Interviewer: The target is a TfoX/Sxy family protein from Chloroflexota: MADWPKKDGALIERVDGLLSIAPVRRKNMFGTAAWFLESNDMMFVGAWGEGIMVRVGEGRTKGLIESGDAEPFDPMGGRPMREYVFIGGHRIAEDDELLSWLDEASDFAGTLPPKKKKSKKTTLQAKQDNPNLERAH

The starting binder is a nanobody: QVQLVESGGGMVQPGGSLRLSCAASGFTFKDADFSWVRRAPGKGPEWVSYINSSDGERLYADSVKGRFTISRDNAKNTLYLQMNSLKPEDTALYYCARRSSRHLLFIYWGQGTQVTVSS

Folding the sequences together gives this model.
Amino acid sequence: MADWPKKDGALIERVDGLLSIAPVRRKNMFGTAAWFLESNDMMFVGAWGEGIMVRVGEGRTKGLIESGDAEPFDPMGGRPMREYVFIGGHRIAEDDELLSWLDEASDFAGTLPPKKKKSKKTTLQAKQDNPNLERAH
Amino acid sequence: QVQLVESGGGMVQPGGSLRLSCAASGFTFKDADFSWVRRAPGKGPEWVSYINSSDGERLYADSVKGRFTISRDNAKNTLYLQMNSLKPEDTALYYCARRSSRHLLFIYWGQGTQVTVSS
């Protein structure tokens, strides 16, 4: 199993700031920060060492790797994730570069069916989250 | 030419209510998605709520779910945020923002309206 890189707090804060005005939620995943769409609870980007892992889908992943524009994302070693690529920190040095990847990843993830069965309530049904509802919702 | 003008802020006691409005011009209102964003004193901006143009889907940050309601009136080119059960931590400058479908950053936003919740 490959060792996972240490978190880069400055990178995490930078991504979080750029996404702070978007309908997204941050969670821990893979020992690092990952961001999910509020609409369907699908992950679209995560911080990974000095760069980012972005979900762009299988066809785009293959194309980016073949062109050399991104690297395979293989956190477990030996089986790259089919819909994700790794983008090194040197390719996201400017905010416009980082935003371009965030936009592409969010667009792809937005096409995916919701992972959870949280329907919006007619008026009231969303209390659950934890609990909010709670707990849930 | 795009303009977004927020109004409806003010000072209110904890537990009170306010309704914010955002008057929009310079674009086709009914085709646009909107968010409310707030900036508390000494903090960066925080997303609060979202409404899309297609099916009217509404999303809320966890901190405001069940207390705030976003709505839109396409005939009046106006976005609203009904805020109930207000808490001191809701004190902030509230902005309405129009999203481009291809950008996570909002390209257009207003000057904001101040909401202050204190005893």

Where do they meet?

Designer: Numbering runs sequentially along each chain, with no antibody scheme. The binder's framework residues Val37, Pro45 and Trp47 gather around target Ile21. In CDR2, Tyr50 rests on target Pro23, and Leu59 on target Glu38 and Ser39. CDR3 reaches the target helix carrying Leu99, Leu102 and Asp103. All structures and effects on binding here come from computation rather than experiment.

Interviewer: Should I expect H103G, L104V and L105V together to boost binding?

Designer: Yes, a large boost is predicted, and this becomes the working design. In CDR3, Gly103 hydrogen-bonds through its backbone to target Asp103, the histidine's former partner. Val104 trades target Leu19 and Leu102 for Ala22, Leu37 and Ser106, with backbone bonds to Asp103 and now Ser106. Val105 keeps target Leu99 and adds Leu102 and a backbone bond to Asp103. The pose shifts, and binder Ser101 and Arg102 join the interface. Smaller side chains may let the backbone settle against the helix, but no single substitution can be credited.

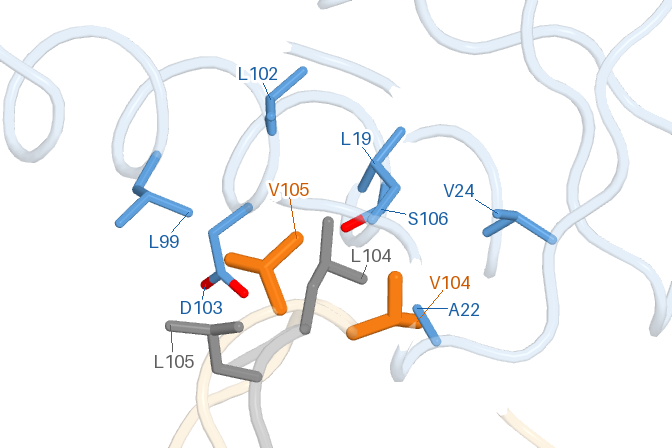
L104V and L105V, with old side chains gray, new ones orange, and target residues including Leu19, Leu99, Asp103 and Ser106 blue. In every panel, a dashed line is a polar contact in that particular model; the description keeps to bonds found in a majority of the models.

Interviewer: I only have budget for variants that improve binding. Does L59G qualify?

Designer: It doesn't; predicted binding drops sharply. Leu59 in CDR2 lies against target Glu38 and Ser39, and with glycine no reliable binding pose emerges. Removing the side chain probably costs that packing and may loosen the binder's backbone.

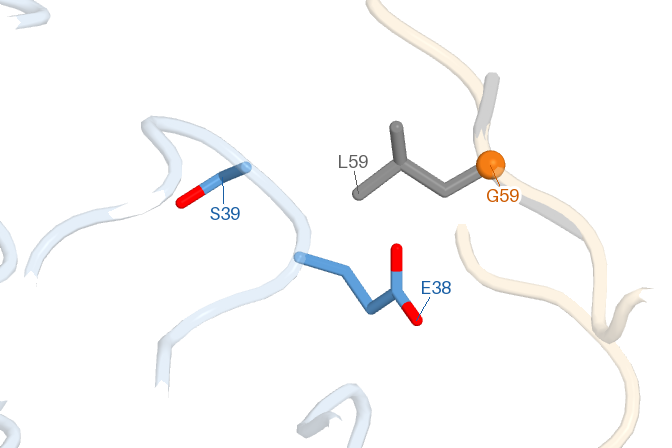
L59G laid onto the working design's pose, beside target Glu38 and Ser39.

Interviewer: What is the expected binding outcome of S100L?

Designer: Probably diminished binding. The binder's Ser100, in CDR3, has no consistent partner. Leucine reaches target Leu99 and Asp103, but the nanobody adopts a different pose. The added packing may come at the expense of a better overall fit.

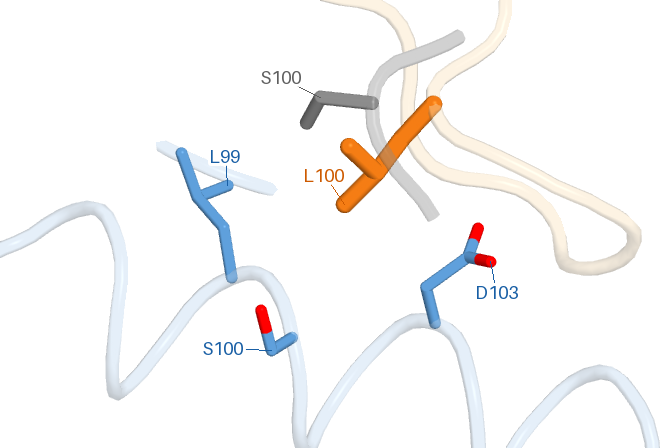
S100L with the earlier binder laid onto the new pose, near target Leu99, Ser100 and Asp103.

Interviewer: Does binding rise after R102E?

Designer: No, it is predicted to stay about flat. Arg102 in CDR3 forms a salt bridge with target Asp107. Glutamate still lies against that residue, now with two negative charges close together. Tolerance of this reversal suggests that the bridge contributes little. The working design keeps arginine.

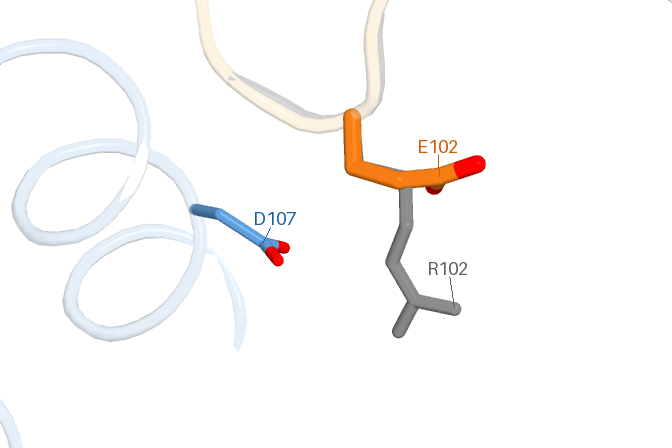
R102E beside target Asp107.

Interviewer: Should the variant with L59F, R102I and V104I be considered a downgrade?

Designer: Yes, a severe one in the prediction. These binder positions normally meet target Glu38 and Ser39, Asp107, and the Ala22, Leu37 and Ser106 patch, respectively. All three replacements are hydrophobic, but the variant cannot be placed with confidence, so contacts don't reveal which is responsible.

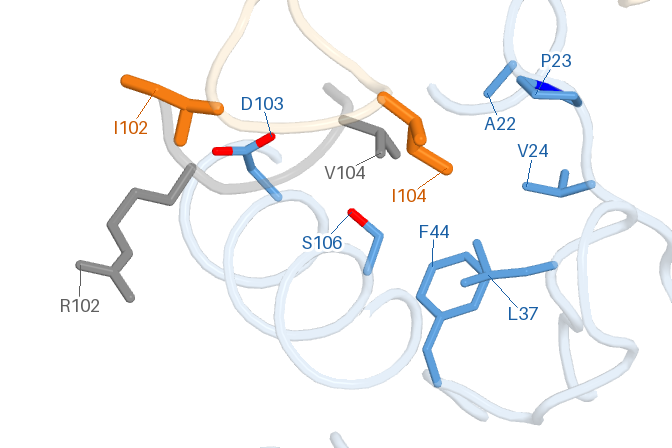
V104I and R102I, with target residues including Ala22, Pro23, Leu37 and Ser106.

Interviewer: Should I expect a boost from Y50F, S101A and V104W?

Designer: No, expect a steep decline. Binder Tyr50, on target Pro23, loses its hydroxyl, as does Ser101, which hydrogen-bonds to target Asp103. Tryptophan adds considerable bulk where Val104 meets target Leu37 and Ser106. No dependable pose results, and any of these changes could contribute.

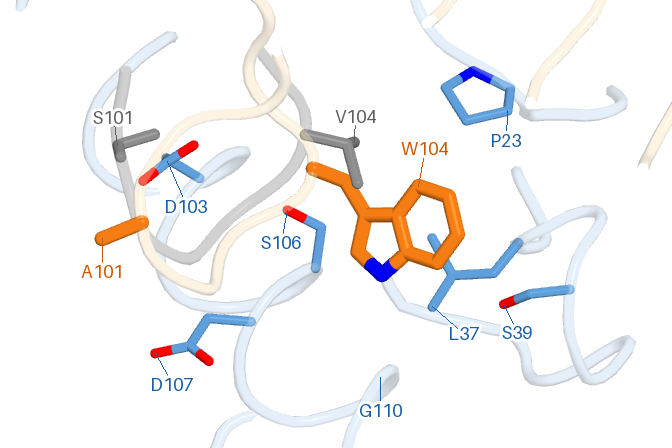
V104W and S101A laid onto the working design's pose, near target Pro23, Leu37, Asp103 and Ser106.

Interviewer: Does the combination of L59N, G103K and V104R earn a place in my budget?

Designer: It doesn't; computed binding goes far down. Asparagine puts a polar group where Leu59 meets target Glu38 and Ser39. Two long, charged side chains also enter the CDR3 stretch whose backbone bonds to target Asp103 and Ser106. Crowding might outweigh any attraction to that acidic helix, though there is no trustworthy pose to show it.

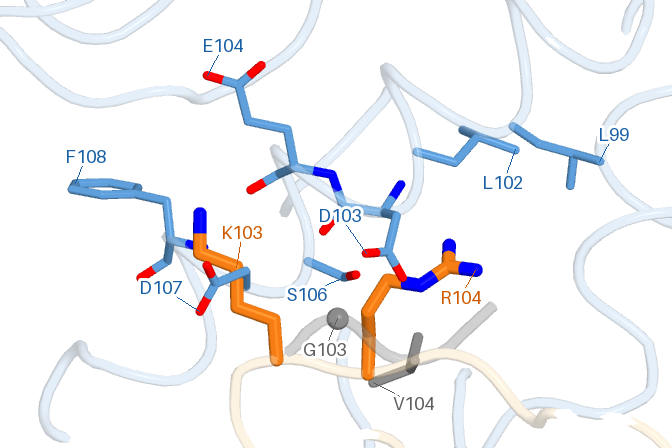
V104R and G103K laid onto the working design's pose, along target Leu99, Asp103, Ser106 and Asp107.

Interviewer: What outcome is expected from Y50F alone?

Designer: Probably much weaker binding. Tyr50 in CDR2 sits against target Pro23, a common pairing of rings. Phenylalanine keeps the ring, yet the model finds no convincing complex. The hydroxyl therefore seems important, although the contacts don't explain why. This substitution could by itself account for the decline of the earlier variant containing it.

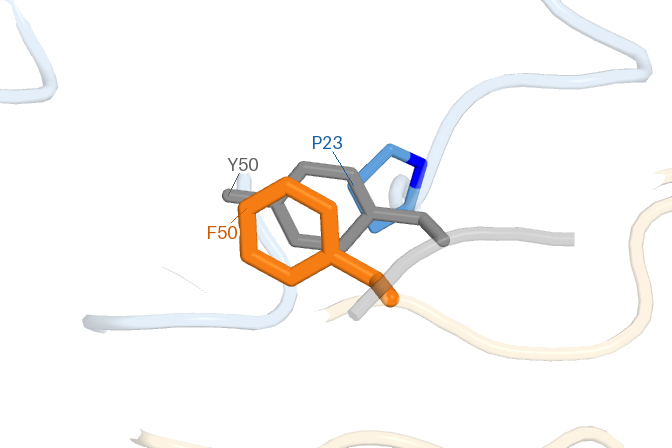
Y50F beside target Pro23.

Interviewer: Tell me whether binding rises after L59N, S101T and R102Q.

Designer: No, it falls heavily in the prediction. The substitutions touch the packing against target Glu38 and Ser39, the hydrogen bond to Asp103 and the salt bridge to Asp107, and the new pose is uncertain. Since binder position 102 tolerates glutamate, I suspect the other two more, but neither is isolated.

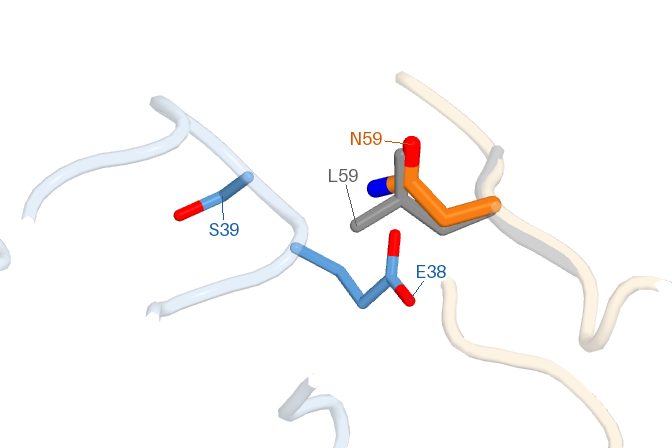
L59N laid onto the working design's pose, beside target Glu38 and Ser39.

Interviewer: Would E57D be a downgrade from the working design?

Designer: No, it is modelled as essentially a lateral move. Glu57 in CDR2 only grazes target Ser39. The shorter aspartate has no lasting contact, and the pose shifts. There was apparently little to lose, and glutamate stays.

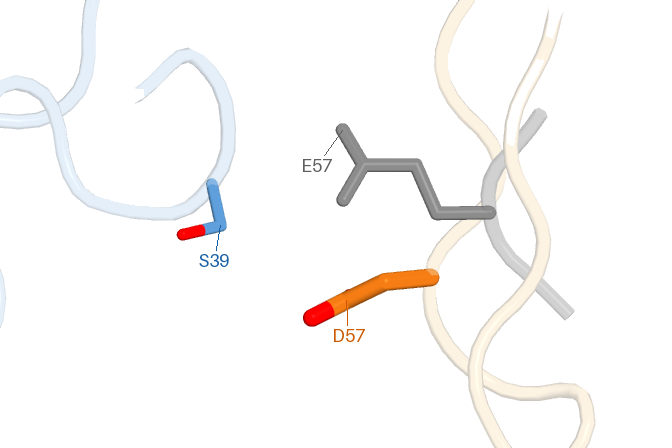
E57D near target Ser39.

Interviewer: Should I expect F106M to boost binding?

Designer: Yes, the prediction is a boost, and Met106 enters the working design. Like phenylalanine, this CDR3 methionine lies against target Leu99 and Asp103. Its neighbors adjust: binder Val105 gains target Leu19, while Val104 gives up target Ala22, Leu37 and its backbone bond to Asp103. A flexible hydrophobic chain may fit the helix better than a rigid ring, enough to outweigh those losses.

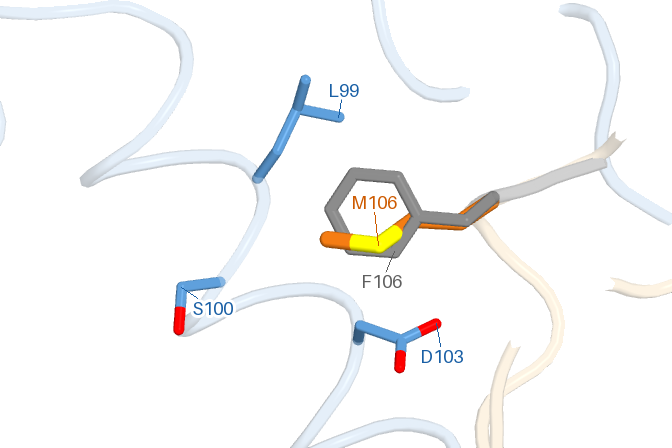
F106M beside target Leu99, Ser100 and Asp103.

Interviewer: Does V105E qualify for my budget?

Designer: It doesn't; expected binding plunges. Val105 in CDR3 nestles against target Leu19, Leu102 and Asp103, with a backbone bond to the aspartate. Glutamate yields no credible pose, plausibly because it would bury a charge among leucines and beside another acid.

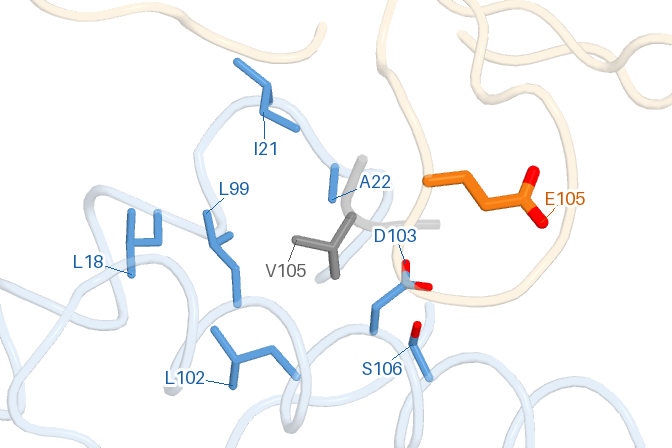
V105E laid onto the working design's pose, near target Leu18, Leu99, Leu102 and Asp103.

Interviewer: What is the expected outcome of L59Y, V104M and I107L?

Designer: Probably unchanged binding, so they are not carried forward. Tyr59 preserves leucine's contacts with target Glu38 and Ser39, and Leu107 preserves isoleucine's with target Ile21. Met104 keeps valine's current contacts with target Pro23 and Ser106, adding packing on Ser106 and a backbone bond to Asp103. These positions seem to allow some variety, although opposing effects could cancel.

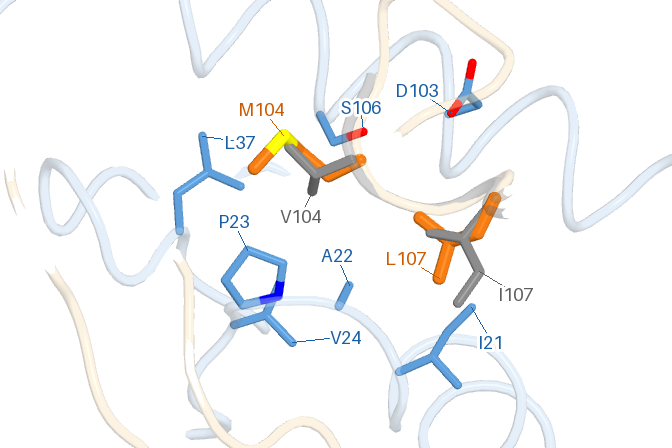
V104M and I107L, with target residues including Ile21, Pro23, Asp103 and Ser106.

Interviewer: Does binding rise after R102K?

Designer: No, computed binding stays roughly level. Lysine still touches target Asp107, but arginine's salt bridge is gone and the pose shifts. As with glutamate, the bridge appears dispensable. Arg102 remains in the working design.

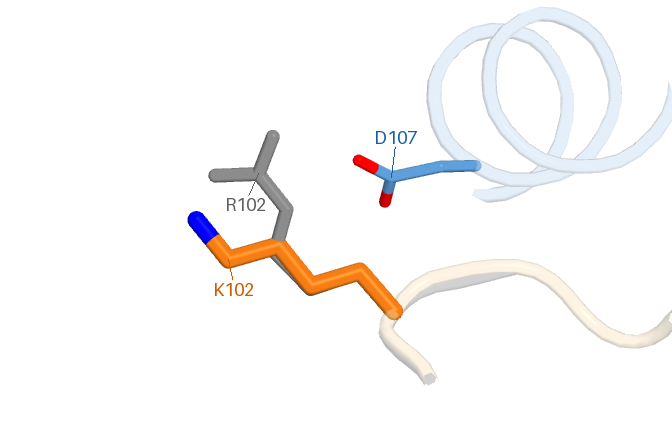
R102K beside target Asp107.

Interviewer: Should G103N, M106Y and I107Y together count as a downgrade?

Designer: Yes, a major predicted downgrade. In CDR3, Gly103 bonds to target Asp103, Met106 covers target Leu99 and Asp103, and Ile107 meets target Ile21. All three grow, which may overcrowd the loop, but without a reliable pose the cause stays unresolved.

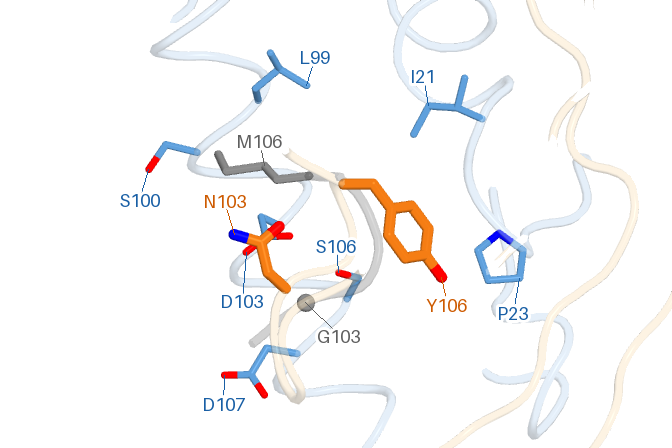
M106Y and G103N laid onto the working design's pose, near target Ile21, Leu99, Asp103 and Asp107.

Interviewer: Should I expect a boost from E57L?

Designer: No, expect no real change. Leucine merely brushes target Ser39, as glutamate does, so a hydrophobic side chain seems to find little to grip from this CDR2 position. The substitution is not kept.

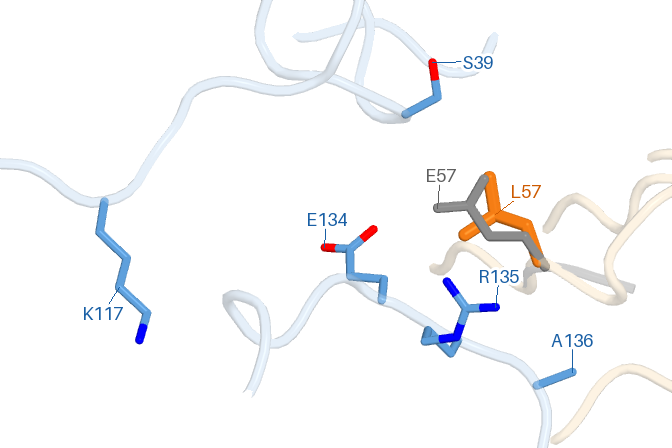
E57L with target Ser39, Lys117, Glu134, Arg135 and Ala136.

Interviewer: Which design comes out best overall?

Designer: The one carrying H103G, L104V, L105V and F106M. It is predicted to bind far better than the start, with a confidently modelled interface.

Its sequence is: QVQLVESGGGMVQPGGSLRLSCAASGFTFKDADFSWVRRAPGKGPEWVSYINSSDGERLYADSVKGRFTISRDNAKNTLYLQMNSLKPEDTALYYCARRSSRGVVMIYWGQGTQVTVSS

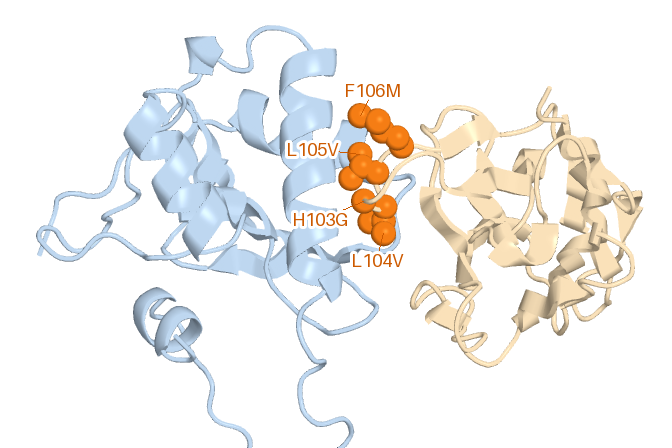
The final complex, with the target pale blue, the binder pale orange and side chains that differ from the start as orange spheres.

Interviewer: What does this target want from a binder?

Designer: The predictions favor a compact CDR3 whose backbone hydrogen-bonds to target Asp103 and Ser106. Binder Gly103, Val104 and Val105 provide that as a set. Position 105 suits a small hydrophobic side chain facing target Leu19 and Leu102, and position 106 does better with methionine than phenylalanine against target Leu99.

On the neighboring loops, the modelled interface has binder Val37, Pro45, Trp47, Ile107 and Trp109 around target Ile21, though the framework positions are untested. The predictions favor tyrosine, hydroxyl included, at binder position 50 against target Pro23, and a substantial side chain such as leucine at 59 against target Glu38 and Ser39. Binder positions 57 and 102 appear indifferent to the single substitutions tried.

They argue against putting an acid at binder position 105, leucine at 100, glycine at 59 or phenylalanine at 50. Enlarging several residues between 103 and 107 at once also looks unfavorable, though that evidence comes only from combined substitutions.